The target is Protein HipA: MNMPNELNTRSERVVEEIRAEMARQQITVDALSEQSGIPISTLRRSVKGHRPFTINELFVITRLLDTTVVKIIQRTEDRLAA

The starting antibody Fv, numbered sequentially along its heavy (H:) and light (L:) chains, is: VH: QVQLQESGPGLVKPSETLSLTCTVSGGSINNSDYNWGWIRQPPGKGLEWIGSITSEGKTFYNPSLKSRVTISVDTSKNQFSLKMNSMTAADTAVYYCAREEIKLLEDLGGMYVNHIDYWGQGTLVTVSS VL: QSALTQPPSVSGAPGQRVAISCTGSSADIDPGEFVHWYQQLPRTAPKLLIYGNSVRASGVPDRFSGSQSGTSASLVITGLQPEDEADYFCQSLASNPRSQVFGTGTKVTVL

Computed backbone of the complex, before any changes:
């Protein structure tokens, strides 16, 4: 049964894509915390993959990154297919 | 190998607009792994970031310059450009174009960085009456 | 006019060790952001030396190393060579507004 392993892998890849977009958009964790209202310690844990993003957090963060949850998921799927 | 080449006038009169173009060869400008930047260096002085543009056209500017700077991309020519209005003698500098790599750090838990991996040769722009 | 603070110059004899500090002033550098280093040989364009605090760019000798702690970073050159005589600049990311910030630059002189 590989279900838990696949879930962790895909979740990690989504977070990696968020990190890539943060680098592309030149936004720091501090700035993202301030603009999103997510506490800095909570956001740092999620960006490092130690705490999952909630769905609501993903919608807020992707809007601040001038993108969408759909685009982030699509880039994640495209990277996994390669 | 990717190469960046600045082109434009070497002499600009005070109050006029500087227009520079960077031609990218050996790689496509339309690639989300890269942003494209302009940096300047007054003679004998340090480096100053002017601004950057993503492959999708989003721009970021140095706050001290933002009111007079426009950066644009032309994917059909594989070029990106800098326009800087209201030039003064203080703007005399070598102007560099640069490729900014969005890079995965393999040993740091999948963290990403944005750094300059290639610089153009630079072009001196002198602002003089 | 944000800038990362570096010493204006450092010097050493061939074979010696020099270190270059890079520190954020005020709110110029975000804690936990990565620092990159560029080498500029006389009358040439800068080249990438180290990125992500400590990762050497392709072709950079092992005698160059980088580290970061808090809002401060360090570039160390061991076994100093005459060809290392250059200007060195750090770079990082400022939070607000989103901007790239270079260090003030350090001239390394080989005695």
């Amino acid at each position: 049964m590989n279900m838990p392993n696949e879930l962790n892998t895909r979740s990690e890849r989504v977070v990696e894509e968020i990190r890539a977009e943060m680098a592309r958009q030149q936004i720091t964790v501090d700035a993202l915390s301030e603009q999103s209202g997510i506490p800095i310690s909570t956001l740092r844990r999620s960006v490092k993959g130690h705490r999952p993003f909630t769905i609501n957090e993903l919608f807020v963060i992707t809007r601040l990154l001038d993108t969408t949850v759909v685009k982030i998921i699509q880039r994640t799927e495209d990277r996994l297919a390669a | 190998q990717v190469q960046l080449q600045e082109s434009g006038p070497g002499l600009v009169k005070p109050s006029e607009t500087l227009s520079l173009t960077c031609t990218v060869s050996g790689g496509s400008i339309n690639n989300s792994d890269y942003n494209w930047g302009w940096i300047r260096q007054p003679p004998g002085k340090g480096l100053e970031w002017i601004g950057s543009i993503t492959s999708e056209g989003k721009t970021f500017y140095n706050p001290s310059l933002k009111s007079r700077v426009t950066i644009s991309v032309d994917t059909s020519k594989n070029q990106f450009s800098l326009k800087m209005n209201s030039m003064t003698a203080a703007d005399t500098a070598v102007y560099y174009c640069a490729r900014e790599e969005i890079k995965l750090l393999e040993d740091l838990g999948g963290m990403y960085v944005n750094h300059i991996d290639y610089w153009g040769q630079g072009t001196l722009v002198t602002v003089s009456s | 006019q944000s800038a990362l603070t570096q010493p204006p110059s450092v010097s050493g004899a061939p074979g010696q060790r020099v270190a270059i500090s890079c520190t954020g002033s005020s709110a110029d550098i975000d804690p936990g952001e990565f620092v990159h280093w560029y080498q500029q040989l006389p009358r040439t364009a800068p080249k990438l030396l180290i990125y992500g605090n400590s990762v050497r760019a392709s072709g950079v000798p092992d005698r160059f190393s980088g580290s970061q702690s808090g809002t401060s970073a360090s570039l160390v050159i061991t076994g100093l060579q005459p060809e290392d005589e250059a200007d060195y600049f750090c770079q990082s990311l400022a939070s607000n507004p989103r901007s790239q910030v270079f260090g003030t630059g350090t001239k390394v002189t080989v005695l």

Every structure and binding outcome here comes from prediction rather than experiment.

Q: L:Gly32, in CDR-L1, has no lasting contact with the target. What does L:Gly32→Asp do?

A: Predicted affinity increases, and this design becomes the parent sequence. The aspartate rests against target Val29 and Arg44 and forms salt bridges with target Arg44 and Lys48, while L:Asp30 loses some packing. The acid probably exploits a basic patch that glycine leaves unused.

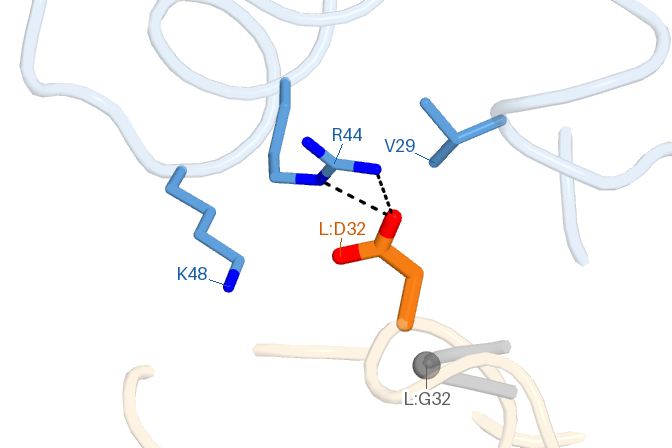
L:Gly32→Asp is shown with the old residue gray, the new one orange, and target Val29, Arg44 and Lys48 blue. Each close-up shows one of several predicted models, with close polar atoms joined by dashes; the discussion ignores those that don't recur across predictions.

Q: H:Ser32, in CDR-H1, hydrogen-bonds through its backbone to target Arg24. How does H:Ser32→Arg fare?

A: The replacement is expected to enhance affinity and is carried forward. Arginine keeps the backbone bond, lies against target Arg24 and forms a salt bridge with target Glu21. These gains apparently outweigh repulsion from target Arg24 and Arg75 and the loss of H:Glu56's bridge to the latter.

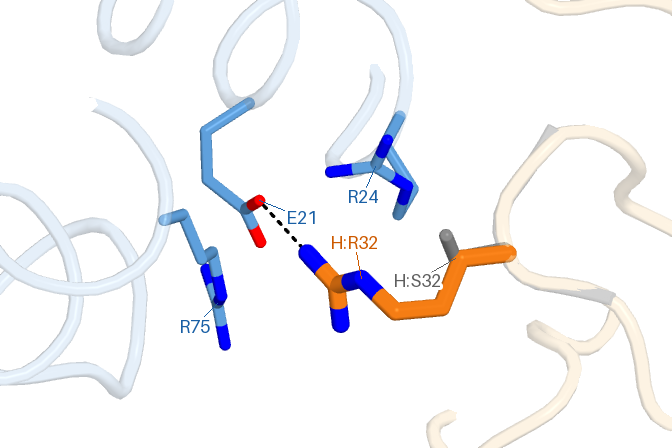
H:Ser32→Arg appears with target Glu21, Arg24 and Arg75.

Q: What if H:Arg32→Ser, at the position paired with target Glu21, joins H:Asn30→Ser and H:Asp107→Glu, at CDR-H1 and CDR-H3 positions without stable contacts?

A: Predicted affinity decreases, so the parent sequence stays. H:Ser32 retains only the backbone bond to target Arg24, and the other new residues engage nothing consistently. Undoing the previous gain is the likeliest cause.

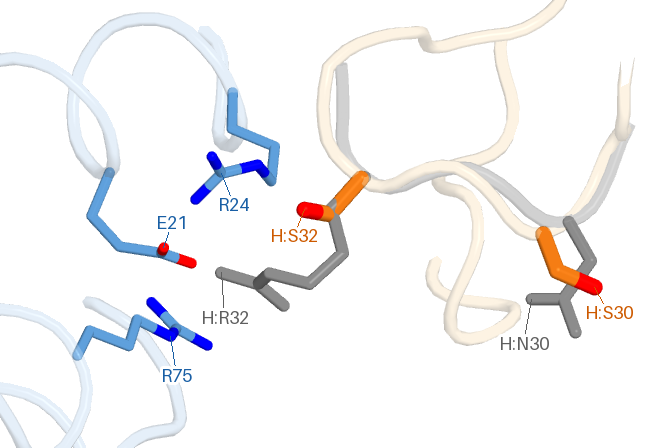
H:Arg32→Ser and H:Asn30→Ser appear with target Glu21, Arg24 and Arg75.

Q: L:Gln100, in CDR-L3, lies against target Gln26 and hydrogen-bonds to it. What follows from L:Gln100→Leu?

A: It is expected to reduce affinity and is dropped. Leucine still touches target Gln26 but cannot hydrogen-bond through its side chain. Although H:Glu100 picks up a bond there, the target's amide seems to prefer a polar neighbour.

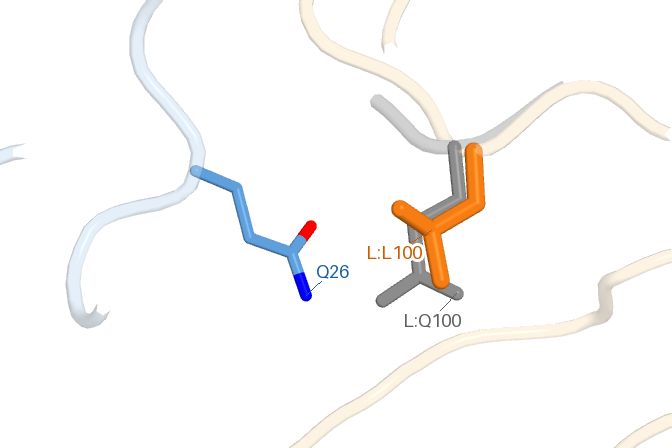
L:Gln100→Leu is drawn beside target Gln26.

Q: H:Phe60 (CDR-H2) covers target Gln25 and Gln26, and the H:Gly110 backbone (CDR-H3) bonds to target Arg19. L:Arg98 (CDR-L3) touches target Ile27 and hydrogen-bonds to target Gln25, Gln26 and the Leu64 backbone. What happens with H:Phe60→Trp, H:Gly110→Ser and L:Arg98→Tyr?

A: Predicted affinity decreases sharply, and none is kept. Tryptophan adds a hydrogen bond to the target Gln25 backbone and serine to target Glu16, but tyrosine reaches only target Gln26. Losing arginine's wider network may be the main cost, though the effects cannot be separated.

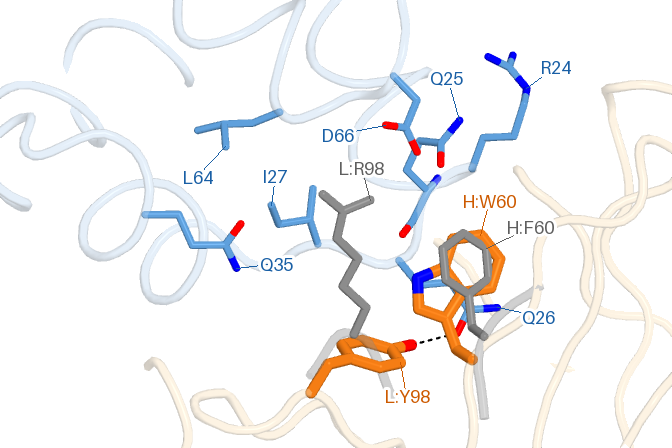
L:Arg98→Tyr and H:Phe60→Trp appear among target residues including Gln25, Gln26, Ile27 and Leu64.

Q: H:Glu56 (CDR-H2) grazes target Arg75, L:Leu93 (CDR-L3) sits against target Gln26 and Thr28, and L:Gln100 bonds to target Gln26. How about H:Glu56→Tyr, L:Leu93→Ser and L:Gln100→Pro?

A: This combination is expected to reduce affinity greatly and is discarded. Tyrosine hydrogen-bonds to target Glu21 and meets target Arg24, but serine loses leucine's contacts, and proline touches target Gln26 without bonding. A loosened CDR-L3 grip is a plausible explanation.

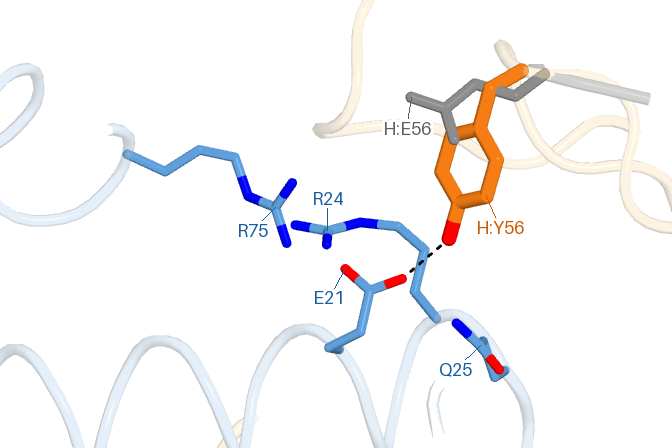
H:Glu56→Tyr is shown with target Glu21, Arg24, Gln25 and Arg75.

Q: L:Ser99, in CDR-L3, brushes target Gln26. What does L:Ser99→Glu bring?

A: Predicted affinity is about unchanged, and the parent sequence stands. Glutamate finds no steady partner, which probably leaves its charge little to do.

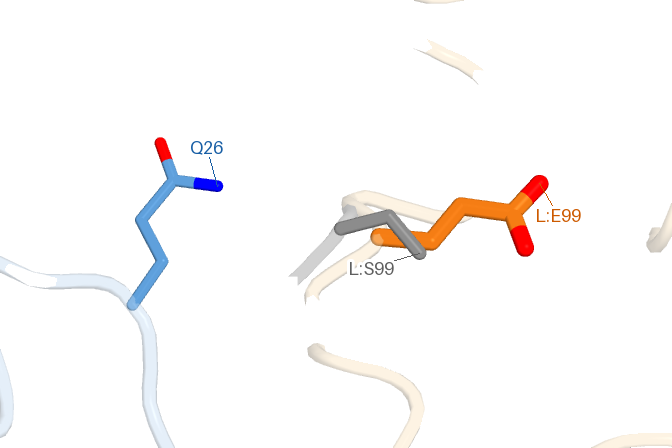
L:Ser99→Glu appears near target Gln26.

Q: The H:Phe60 ring rests on target Gln25 and Gln26. What is the effect of H:Phe60→Ser alone?

A: Predicted affinity decreases, so phenylalanine stays. Serine hardly reaches either glutamine, and contacts shift elsewhere. This surface seems to need a large side chain to cover it.

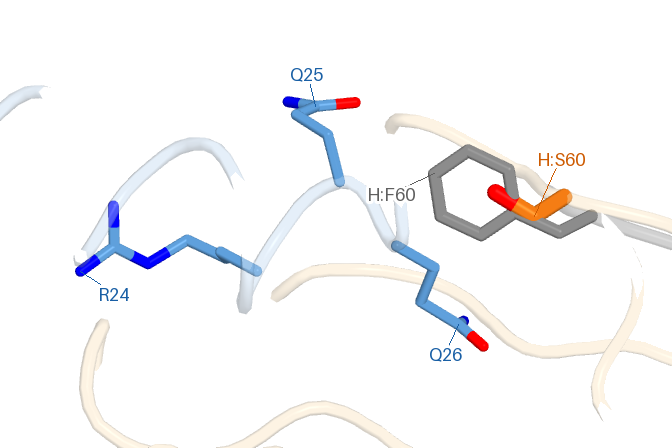
H:Phe60→Ser is drawn with target Arg24, Gln25 and Gln26.

Q: L:Glu33, in CDR-L1, contacts target Thr28 and hydrogen-bonds to the target Val29 backbone. Does L:Glu33→Thr matter?

A: It is expected to leave affinity much the same and is not adopted. The shorter threonine loses the bond and only skims target Thr28, suggesting that glutamate's contacts add little overall.

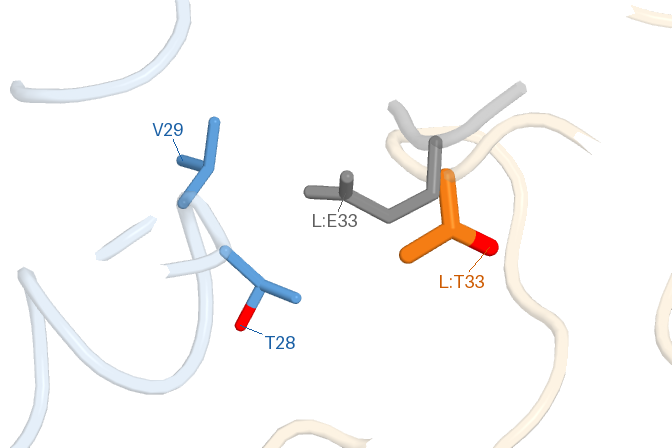
L:Glu33→Thr appears with target Thr28 and Val29.

Q: In CDR-H3, H:Ile102 lies against target Ala23 and Arg24, and the H:Gly109 backbone bonds to target Arg19. L:Ser99 grazes target Gln26. What comes of H:Ile102→Thr, H:Gly109→Ser and L:Ser99→Ala?

A: Together they are expected to reduce affinity and are set aside. Threonine trades target Ala23 for Ala20, serine loses the bond to target Arg19, and alanine has no stable contact. H:Asn114 also loses its bond to the target Ala23 backbone, so CDR-H3 may sit less snugly.

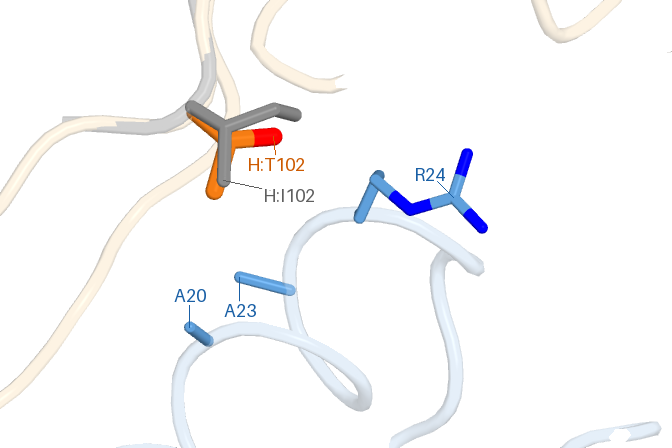
H:Ile102→Thr is shown with target Ala20, Ala23 and Arg24.

Q: H:Phe60 covers target Gln25 and Gln26, H:Gly109 bonds to target Arg19, and L:Asp32 touches target Val29 and pairs with target Arg44. How do H:Phe60→Trp, H:Gly109→Thr and L:Asp32→Asn fare?

A: Predicted affinity decreases, leaving the parent sequence in place. Tryptophan preserves the packing, but threonine loses the backbone bond and neutral asparagine cannot form a salt bridge. Either loss could contribute, as could the larger ring.

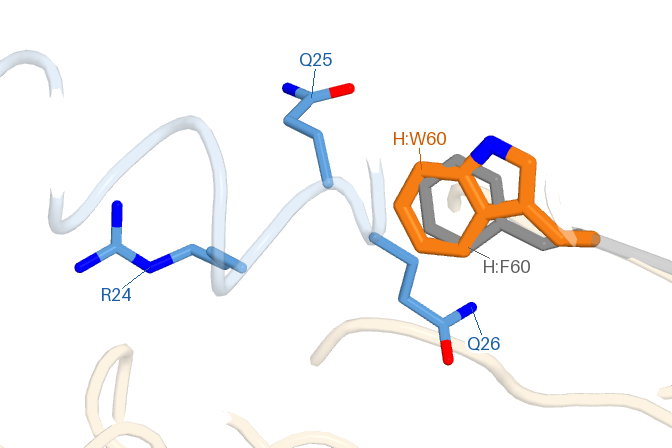
H:Phe60→Trp appears with target Arg24, Gln25 and Gln26.

Q: In CDR-H3, H:Glu100 skims target Gln26 and H:Leu104 has no lasting contact. In CDR-L1, L:Asp30 brushes target Asp30. What about H:Glu100→Gln, H:Leu104→Arg and L:Asp30→Asn?

A: Predicted affinity increases, making this design the parent sequence. Glutamine hydrogen-bonds to target Gln26, and arginine forms a salt bridge with target Glu16. Asparagine stays in faint contact with target Asp30, presumably with less repulsion. Each is chemically sensible, but none is tested alone.

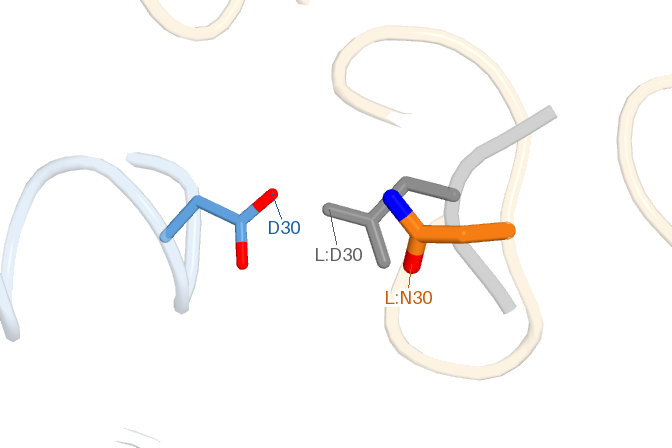
L:Asp30→Asn is drawn beside target Asp30.

Q: H:Arg32 pairs with target Glu21, H:Gln100 with target Gln26, and L:Asp32 with target Arg44 and Lys48. What results from H:Arg32→Ser, H:Gln100→Glu and L:Asp32→Gly?

A: Restoring these starting residues is expected to reduce affinity, so the parent sequence is retained. Those salt bridges and glutamine's hydrogen bond disappear. The bridges probably matter, since H:Arg32 and L:Asp32 each helped when introduced alone.

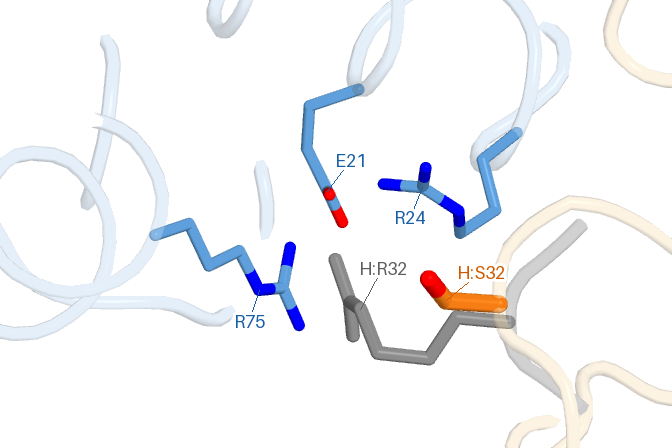
H:Arg32→Ser is shown with target Glu21, Arg24 and Arg75.

Q: H:Phe60 meets target Gln25 and Gln26, H:Ile102 meets target Ala23 and Arg24, and L:Asp32 engages target Val29, Arg44 and Lys48. What do H:Phe60→Leu, H:Ile102→Thr and L:Asp32→Val do?

A: Predicted affinity decreases, and the design is dropped. Leucine still reaches the glutamines, but threonine makes only glancing contact and valine none that lasts. H:Arg32 also loses its bridge to target Glu21. Lost charge pairing and thinner packing probably share the blame.

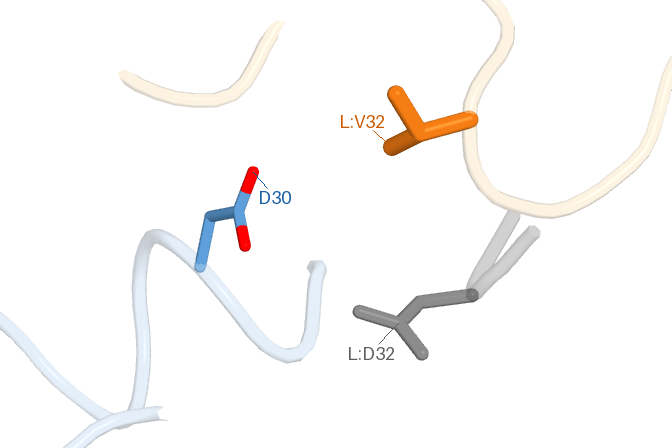
L:Asp32→Val appears near target Asp30, with the old binder overlaid on the new pose.

Q: H:His115, in CDR-H3, has no consistent target partner. How does H:His115→Val turn out?

A: Predicted affinity holds roughly level, and histidine stays. Valine does not engage the target either, which likely explains the indifference.

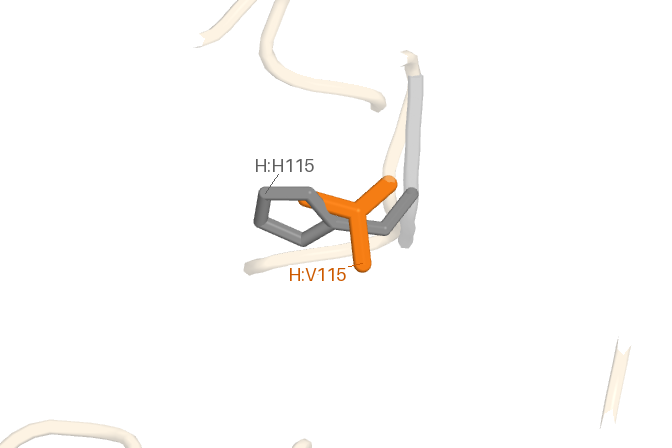
H:His115→Val is shown with no target residue close enough to draw.

Q: L:Asn96, in CDR-L3, also lacks a stable contact. What does L:Asn96→Thr change?

A: Little change in affinity is expected, and the replacement is not kept. Threonine likewise finds no partner, suggesting a peripheral position.

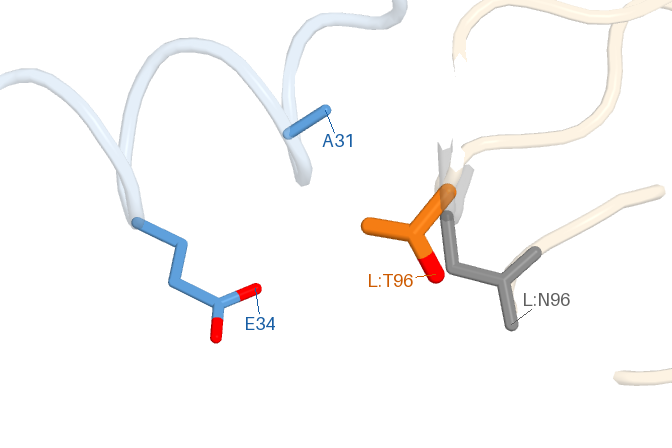
L:Asn96→Thr appears with target Ala31 and Glu34.

Q: L:Gln100 still touches and hydrogen-bonds to target Gln26. What happens with L:Gln100→Asn?

A: Predicted affinity stays about the same, and glutamine remains. The shorter amide only grazes target Gln26 and loses the bond. Set beside the leucine result, this suggests that polarity here matters more than that particular bond.

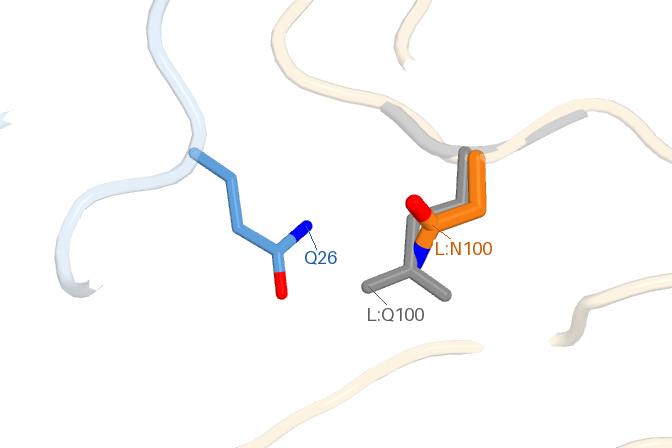
L:Gln100→Asn is drawn beside target Gln26.

The best design carries H:Ser32→Arg, H:Glu100→Gln, H:Leu104→Arg, L:Asp30→Asn and L:Gly32→Asp, which together are expected to enhance affinity greatly over the start. Its sequence is: VH: QVQLQESGPGLVKPSETLSLTCTVSGGSINNRDYNWGWIRQPPGKGLEWIGSITSEGKTFYNPSLKSRVTISVDTSKNQFSLKMNSMTAADTAVYYCARQEIKRLEDLGGMYVNHIDYWGQGTLVTVSS VL: QSALTQPPSVSGAPGQRVAISCTGSSADINPDEFVHWYQQLPRTAPKLLIYGNSVRASGVPDRFSGSQSGTSASLVITGLQPEDEADYFCQSLASNPRSQVFGTGTKVTVL

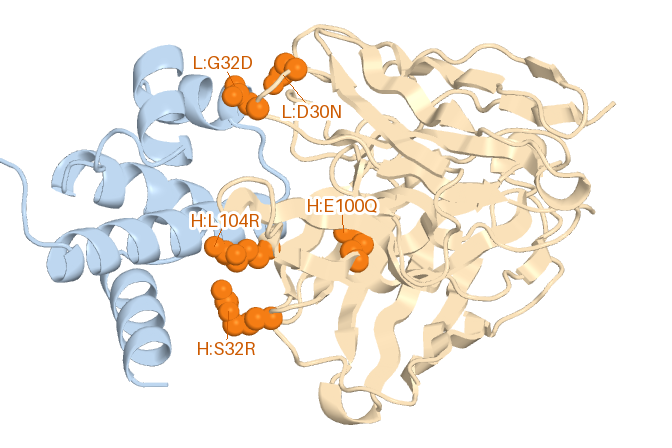
The final complex shows the target in pale blue and the binder in pale orange, with side chains that differ from the start as orange spheres.

The predictions favor a binder that complements this target's charges. The clearest cases are an acid at L:32, facing target Arg44 and Lys48, and arginine at H:32, facing target Glu21. Arginine at H:104 near target Glu16 and neutral amides at H:100 and L:30 are supported as a group.

Around target Gln25 and Gln26, they favor a large side chain such as phenylalanine at H:60 and a polar amide at L:100. Less directly, combined replacements argue for keeping the hydrogen-bonding reach of L:Arg98, the hydrophobic packing of L:Leu93 and H:Ile102, and glycine at H:109 beside target Arg19. The replacements tried at L:33, L:96 and H:115, like glutamate at L:99, make little difference. The changes to avoid, by these predictions, are removing the charge at H:32 or L:32, shrinking H:60 to a small polar residue, and making L:100 nonpolar.